Editing a nanobody against an archaeal ArsR family regulator

The target was an ArsR family transcriptional regulator from a Candidatus Bathyarchaeota archaeon: MKLRLVASSILDILEREGAGEEEEIYKQIQRLHGDIDRRMFEELLMCLEIQGLIRVSDLSRDRRRIEPVRSEGWGSSSEI

The starting binder was a nanobody of 122 residues: QVQLVESGGGLVQAGGSLRLSCAASGLTISDYIMGWFRQAPGKEREFVAAIFESVPPLYADSVKGRFTISRDNSKNTQYLQMNSLKPEDTAVYYCAAQHIAGRSSSRGLRYWGQGTQVTVSS

The two are predicted to dock like this:
């Protein structure tokens, strides 16, 4: 499994679309990378959030919005 | 009532090593993303390391290659092995926990420990 490729694909989707709902992004990632499981997808999102590359917010109890970020955030990692 | 208790901090010479422990109660660490943050005097709290179930651990650039995060689910404890310590690593180190299946809108980890002091002398 090339986790860097999956993470890059998530960021590419967000760069093109500006933002998206978590479920929609998950479906796109499954089409691109086959059977990535839900826990791995969630952990990748949390990695990206910790690195300050994405921002996650709630639309409702069960729906989340994901947006790209270019500035520093949670972690001290460099930009992409 | 979740409680995260850090231990293993102290005074060490530059180039030395310390191993921090974080024992959890009130939660099962395998259900959580576990991590470490640190705060030096006059600075904002910064990310150090996080350990996941399915993906590789994540480290801040400043500690990569020197620090190793690990967990022991049977002891409900996570660890931070800190090698090749530098004076710049001097800080209070905090254990943190974020629920994997919970809300992901948090700007930081959901639960925090009280912190343990690490002081690296030159």

All structures and binding effects here were computed, and none was measured. Residues are numbered sequentially along each chain, not by an antibody scheme.

The site was largely helical, with a hydrophobic patch at target M46, C47 and I50 beside the charged R39 and E43. The nanobody's CDR2 hydrogen bonded to target E43 through the backbone of E53, S54 and V55, while F52, V55, P56 and L58 supplied nonpolar packing. Binder I33 and Q98 lay against target M46, binder S30 and I100 met target R39, and framework F37 and F47 contacted target W74, with F47 also reaching target I50. Each step was made on the best design so far.

Step 1 paired L58I with H99F and was predicted to weaken binding. Binder L58 had rested on target I50 and Q51, whereas isoleucine met target C47 in a shifted pose. Branching closer to the backbone may have suited this surface less well, though H99F also gave up a faint contact with target M46. The starting design stayed.

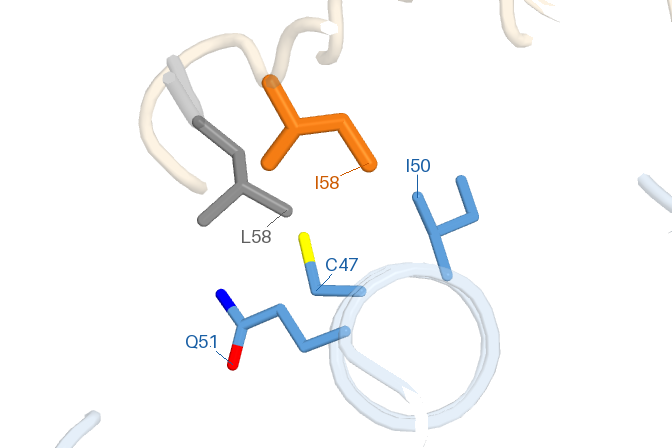
Binder edit L58I beside target C47, I50 and Q51, with the old side chain gray, the new one orange and target residues blue. In every panel, a dashed line is a polar contact in that particular model; some don't hold up in repeat predictions, and the text doesn't count them.

Step 2, with E53A, S54D and L109V, was computed to be unfavorable. The pose moved, and binder positions 53 and 54 lost their packing on target R39 and M40. The new D54 formed a salt bridge with target R39 but also sat near target E43, where repulsion may have offset the gain. Binder position 109 made no stable contact either way.

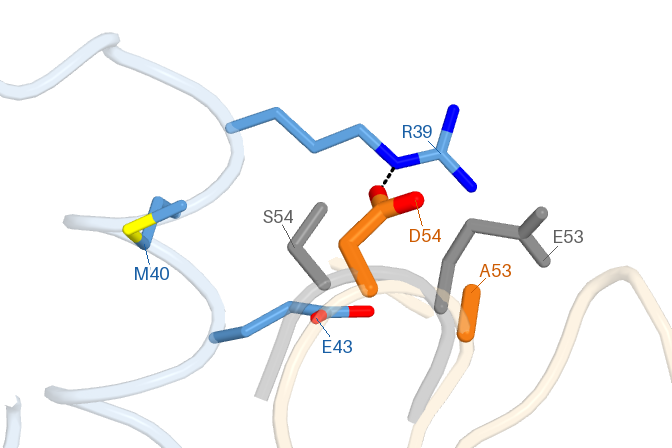
Binder edits S54D and E53A with target R39, M40 and E43.

In step 3, S54V and L109F were predicted to strengthen binding. In a shifted pose, binder V54 kept the backbone bond to target E43 and packed against R39, M40 and E43, where serine had packed only on M40. In CDR3, F109 reached target M46 and I50, which leucine had not held. Either gain in nonpolar contact could explain the result, and both edits were carried forward.

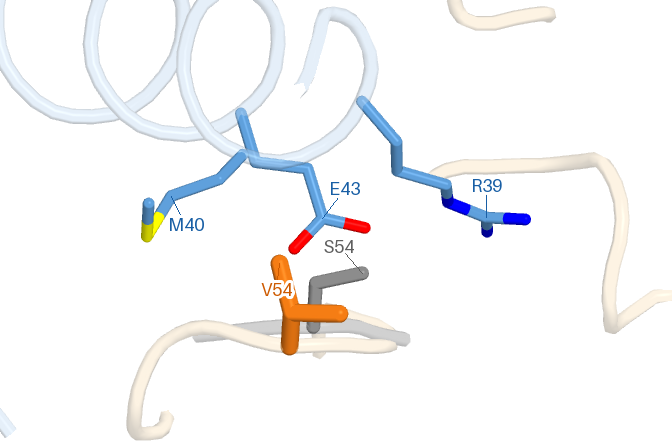
Binder edit S54V with target R39, M40 and E43.

Step 4 brought Q98W, I100L and A101S into CDR3 and outperformed the best design so far in silico. Glutamine had packed only on target M46, but the broad tryptophan ring covered E49 and I50 too. Binder L100 sat more loosely than isoleucine had on target R39 and E42, and S101 made no lasting contact.

Elsewhere, salt bridges appeared from binder R107 to target E49 and from binder E53 to target R39, though E53 also neared the target's acidic E43. Binder S30 lost its bond to target R39, and binder F109 left target M46. The tryptophan was a plausible contributor but was not tested alone. All three edits were kept.

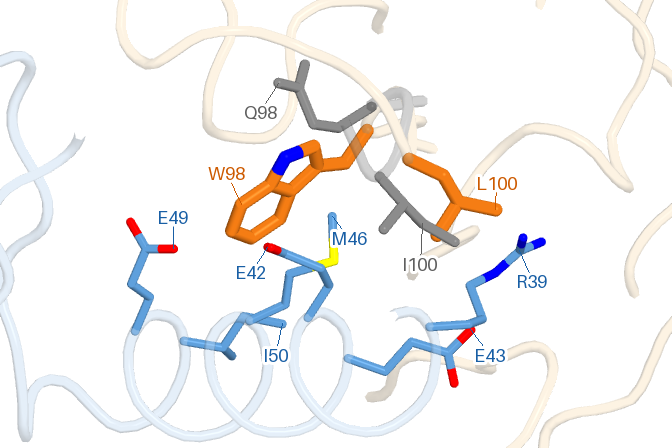
Binder edits Q98W and I100L with target R39, E42, E43, M46, E49 and I50.

The edits of step 5, E53N and F109T, were predicted to be damaging. Asparagine preserved the backbone bond to target E43 but lost the salt bridge to R39, and the small threonine no longer reached target I50. Binder W98 also came off target E49. New packing by binder F47 and L100 apparently did not make up for these losses.

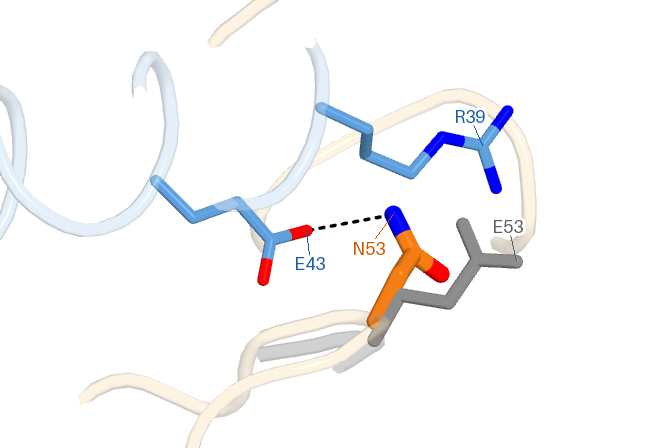
Binder edit E53N with target R39 and E43.

Step 6 combined V55F, G102W and R107P and was computed to be strongly unfavorable. Binder V55 had fitted among target L3, M40, E43 and L44; phenylalanine gained C47 but stopped packing on M40 and E43, and binder P56 lost target L3. Proline removed the salt bridge to target E49 and the contact with target V56. Either disruption could have outweighed the new contacts of binder W102 with target R38 and R64.

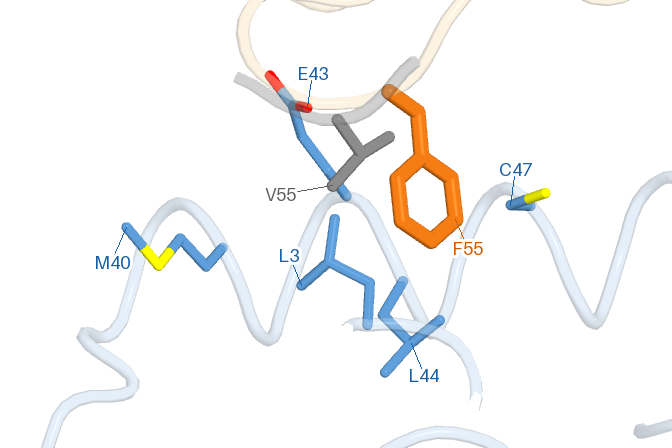
Binder edit V55F with target L3, M40, E43, L44 and C47.

With F52L and R107P, step 7 underperformed by a wide margin in silico. Leucine still met target E43 and C47, as phenylalanine had, though with a smaller surface. Proline touched target E49 but could not pair with its charge, and no longer reached target V56. Two large setbacks now shared R107P, which suggested that the arginine mattered without clearing F52L.

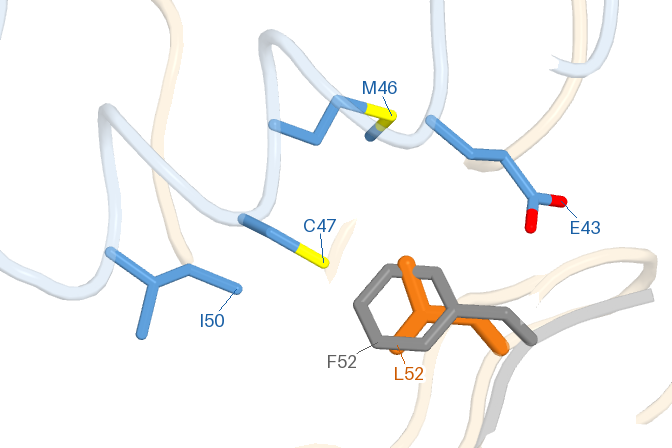
Binder edit F52L with target E43, M46, C47 and I50.

Step 8 tried F52P and E53K, which were predicted to weaken binding greatly. Proline retained contact with target E43 and C47, but the pose shifted, and lysine replaced the salt bridge to target R39 with a nearby positive charge. Repulsion was one possible cause; another was the exchange of an aromatic ring for a rigid proline just before the backbone that bound target E43.

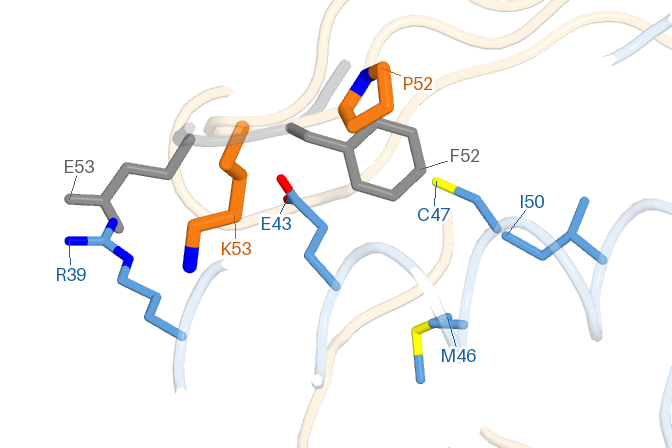
Binder edits F52P and E53K with target R39, E43, M46, C47 and I50.

In step 9, V54W with L100F was computed to be unfavorable. Tryptophan contacted the same target residues as valine, R39, M40 and E43, so its bulk found no new partner. Phenylalanine packed on target R39 and E42, where leucine had made only glancing contacts, and binder S30 regained its bond to target R39. The contacts did not explain the decline.

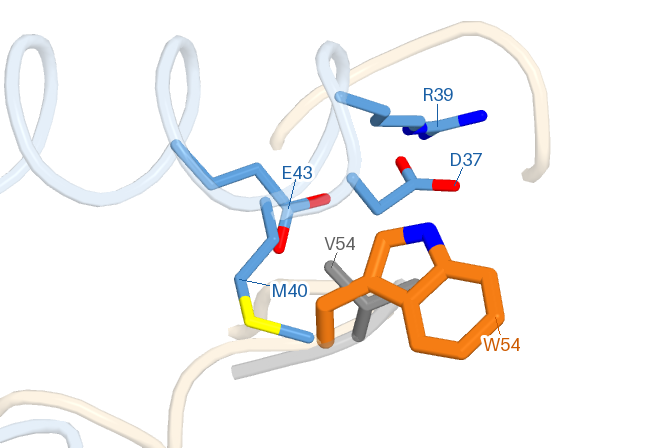
Binder edit V54W with target D37, R39, M40 and E43.

Step 10 made R103Y, S104A and R107Y in CDR3 and was predicted to be damaging. Binder Y103 found target D62, but alanine lost the hydrogen bonds that serine had made to target D58. Binder Y107 only grazed target M46 and E49, and W98 also lost its packing on that glutamate. The missing salt bridge to target E49 was a reasonable suspect, as in the proline variants.

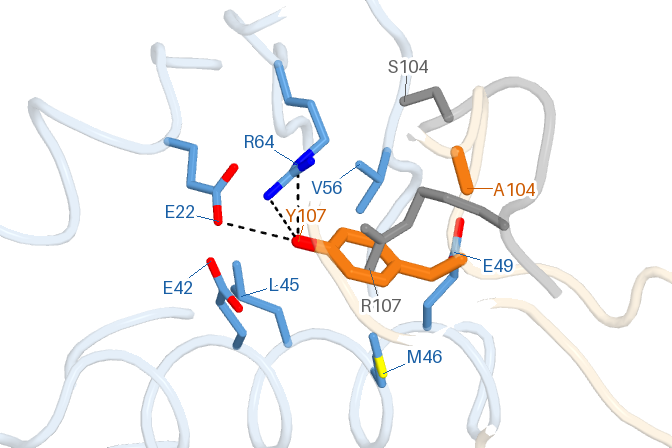
Binder edits R107Y and S104A with target residues including M46, E49, V56 and R64.

I33S and R103K, in step 11, underperformed severely in silico. In CDR1, isoleucine had packed on target M46, which the small polar serine hardly reached. Binder V55 lost target L3, and binder W98 lost target E49. Since R103K merely traded a faint contact with target R61 for one with R64, loss of hydrophobic cover on the methionine seemed the likelier cause.

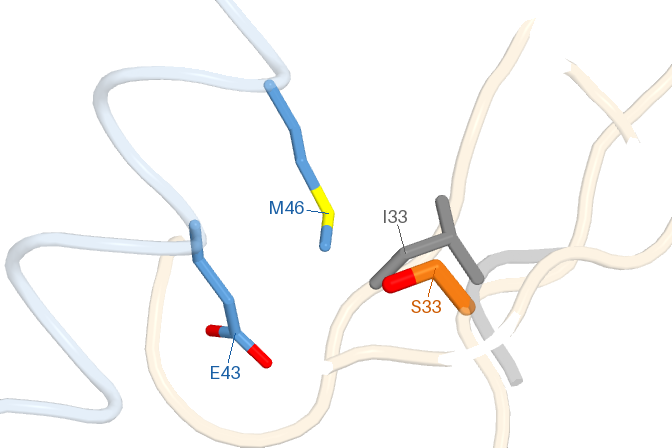
Binder edit I33S with target E43 and M46.

Step 12 introduced F52W and S104K and was predicted to be very damaging. Tryptophan kept the contacts with target E43 and C47 and added I50. Lysine gave up the serine's hold on target S57 and D58 and only brushed R61. The larger ring may have fitted poorly despite its extra contact, or the lysine may have been unwelcome near a target arginine.

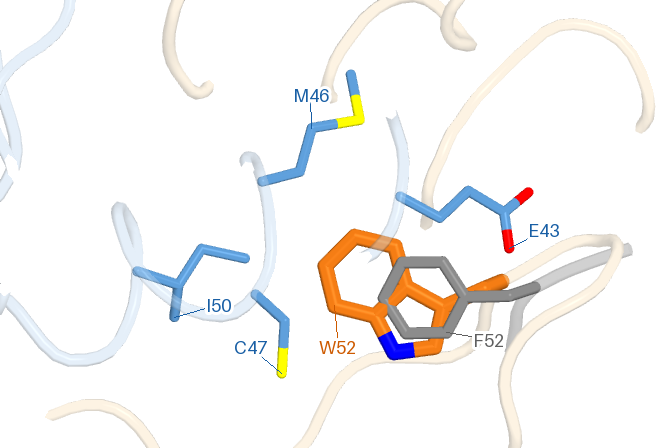
Binder edit F52W with target E43, M46, C47 and I50.

In step 13, S30D and R103K were predicted to be tolerated, with essentially no change. Binder position 30 had no stable contact before or after, and K103 exchanged a light touch on target R61 for a backbone hydrogen bond to target R64. Neither edit was kept, but the result pointed more firmly to I33S as the problem in step 11.

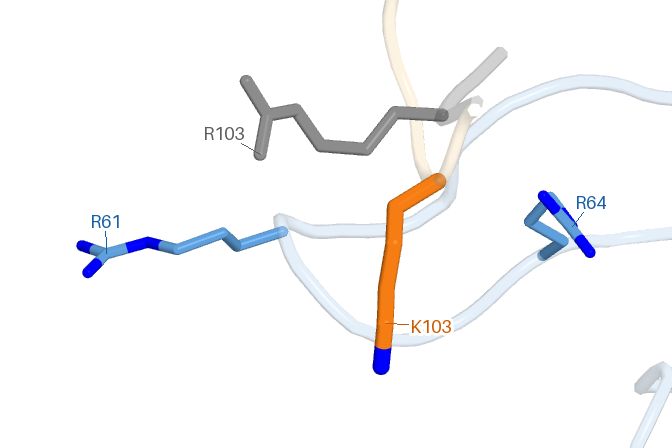
Binder edit R103K with target R61 and R64.

Step 14, A50Y with E53R, was computed to be highly unfavorable. Tyrosine packed on target I50, which alanine had scarcely touched, but binder F47 and L58 both lost that residue, as though the ring had crowded them out. Binder R107 also left target V56. The new arginine put a like charge beside target R39 in place of a salt bridge, so the blame could not be assigned to one edit.

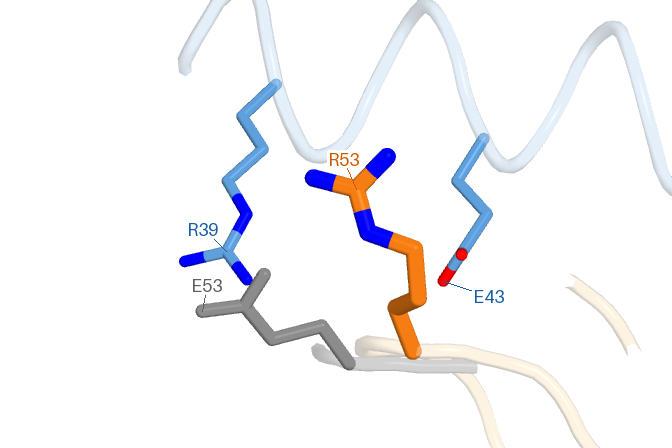
Binder edit E53R with target R39 and E43.

G102F, R103G and S104D made up step 15, which was computed to be neutral and was not carried forward. Binder F102 gained packing on target E42, while G103 and D104 had no persistent partner. The serine's hydrogen bonds to target D58 thus disappeared at no net cost, implying that they were worth little or that the phenylalanine compensated.

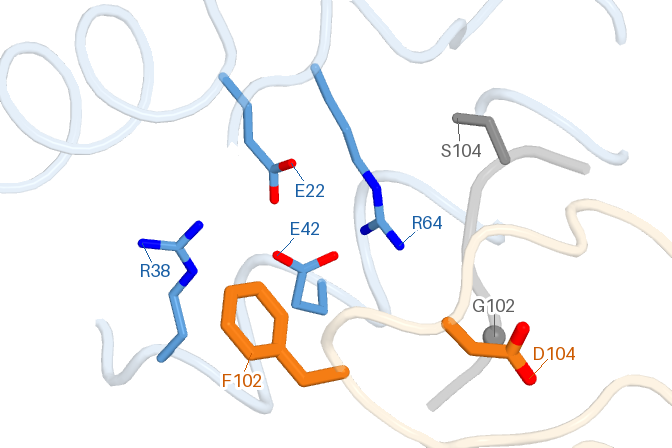
Binder edits S104D and G102F with target E22, R38, E42 and R64, the old binder laid onto the new pose.

Step 16 joined A50Q to F52L and was predicted to weaken binding drastically. The nanobody could not be placed reliably on the target, so there were no new contacts to interpret. A longer polar side chain beside target I50, together with loss of the ring over target E43 and C47, may have disturbed the middle of the interface.

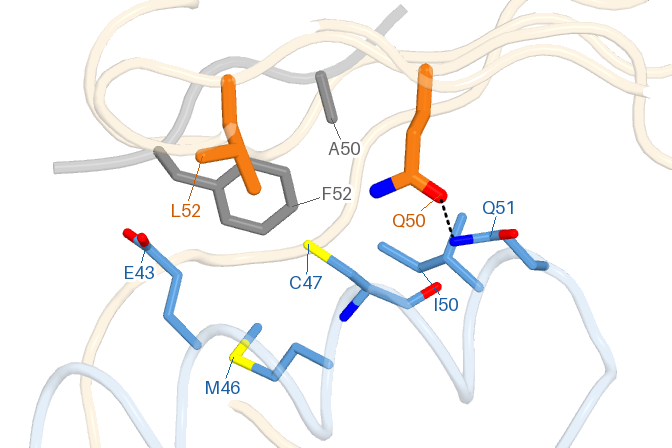
Binder edits F52L and A50Q with target E43, M46, C47, I50 and Q51.

In step 17, P56T and S104Y were predicted to be tolerated without being advantageous. Threonine loosened the contact that proline had made with target L3, and tyrosine lost the serine's contacts with target S57 and D58. With no evident compensation this time, the hydrogen bonds of binder S104 looked dispensable. The step 4 design remained the best so far.

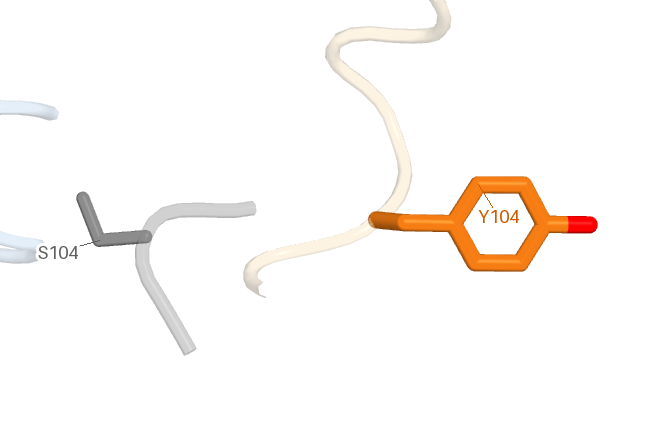
Binder edit S104Y, with the old binder laid onto the new pose.

Step 18 tried Y32N and E53K, which were predicted to be advantageous, and both were kept. Binder position 32 had no stable target contact in either form. Lysine retained the backbone bond to target E43, giving up the salt bridge to R39 but also removing a negative charge from beside E43. Relief of that repulsion might have helped, although neither edit was isolated and earlier removals of the glutamate had accompanied setbacks. Those now seemed more likely due to the partner edits, especially F52P in step 8.

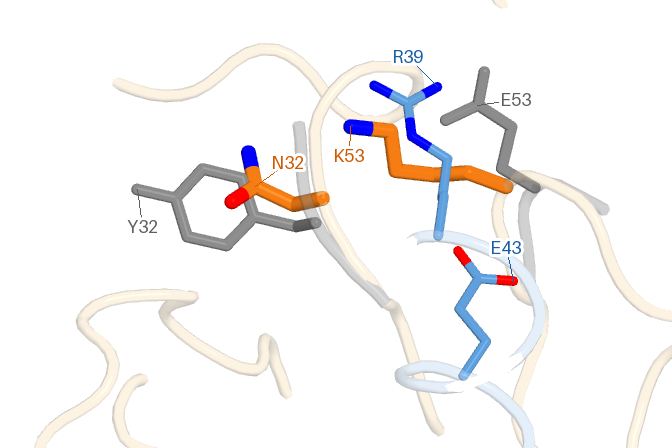
Binder edits E53K and Y32N with target R39 and E43.

Step 19, with F52M and L58Y, markedly underperformed the best design so far in silico. In that design, binder F52 had packed on target E43, C47 and I50, and binder L58 on target C47, I50 and Q51. Methionine lost target I50 and tyrosine lost target C47, which probably thinned the overlapping cover on this patch. New packing of binder K53 on target R39 did not rescue it.

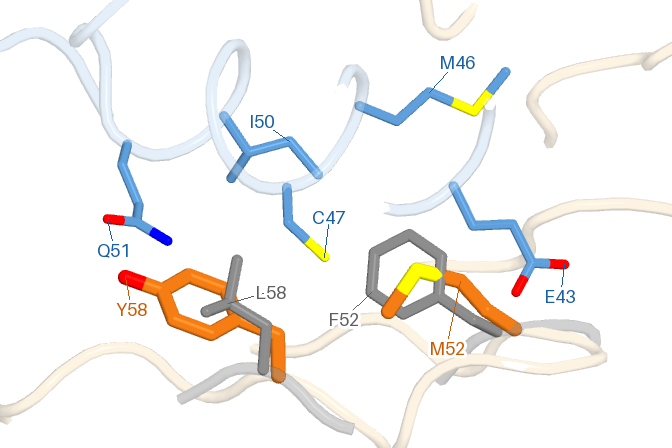
Binder edits F52M and L58Y with target E43, M46, C47, I50 and Q51.

The best design overall came from step 18 and carried Y32N, E53K, S54V, Q98W, I100L, A101S and L109F. It was computed to be far more favorable than the start, with a confidently predicted interface.

Its sequence was: QVQLVESGGGLVQAGGSLRLSCAASGLTISDNIMGWFRQAPGKEREFVAAIFKVVPPLYADSVKGRFTISRDNSKNTQYLQMNSLKPEDTAVYYCAAWHLSGRSSSRGFRYWGQGTQVTVSS

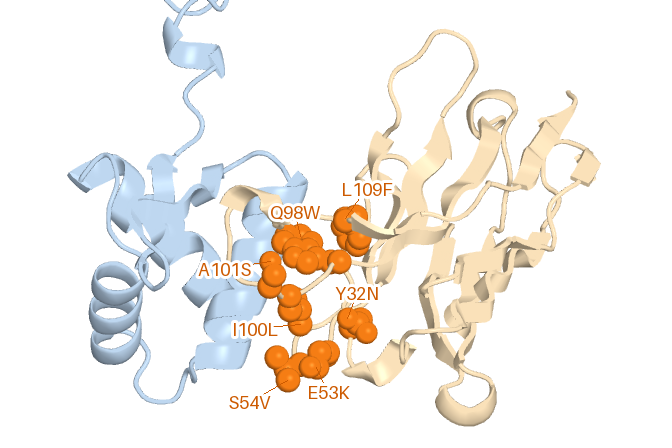
The whole final complex, with the target pale blue, the binder pale orange and side chains that differ from the start as orange spheres.

The predictions favored a binder that held target E43 with the backbone of positions 53 to 55 and covered target M46, C47 and I50 with hydrophobic side chains. That cover came from aliphatic I33, L58 and L100 and aromatic F47, F52, W98 and F109. Compact valines at binder 54 and 55 suited the surface around target M40 and E43, and arginine at binder 107 supplied a charge partner for target E49. Binder 53 did not need a salt bridge to target R39, and binder 30, 56 and 102 to 104 accepted some substitutions with little effect.

Because edits always came in groups, the things to avoid remained inferences. The predictions disfavored every design that replaced binder F52 or R107, as well as those with a small polar residue at 33, a larger residue at 50, an aromatic ring at 54 or 55, an aspartate at 54, or isoleucine or tyrosine at 58. Added aromatic bulk was favored where CDR3 positions 98 and 109 could extend the cover over the target's hydrophobic patch.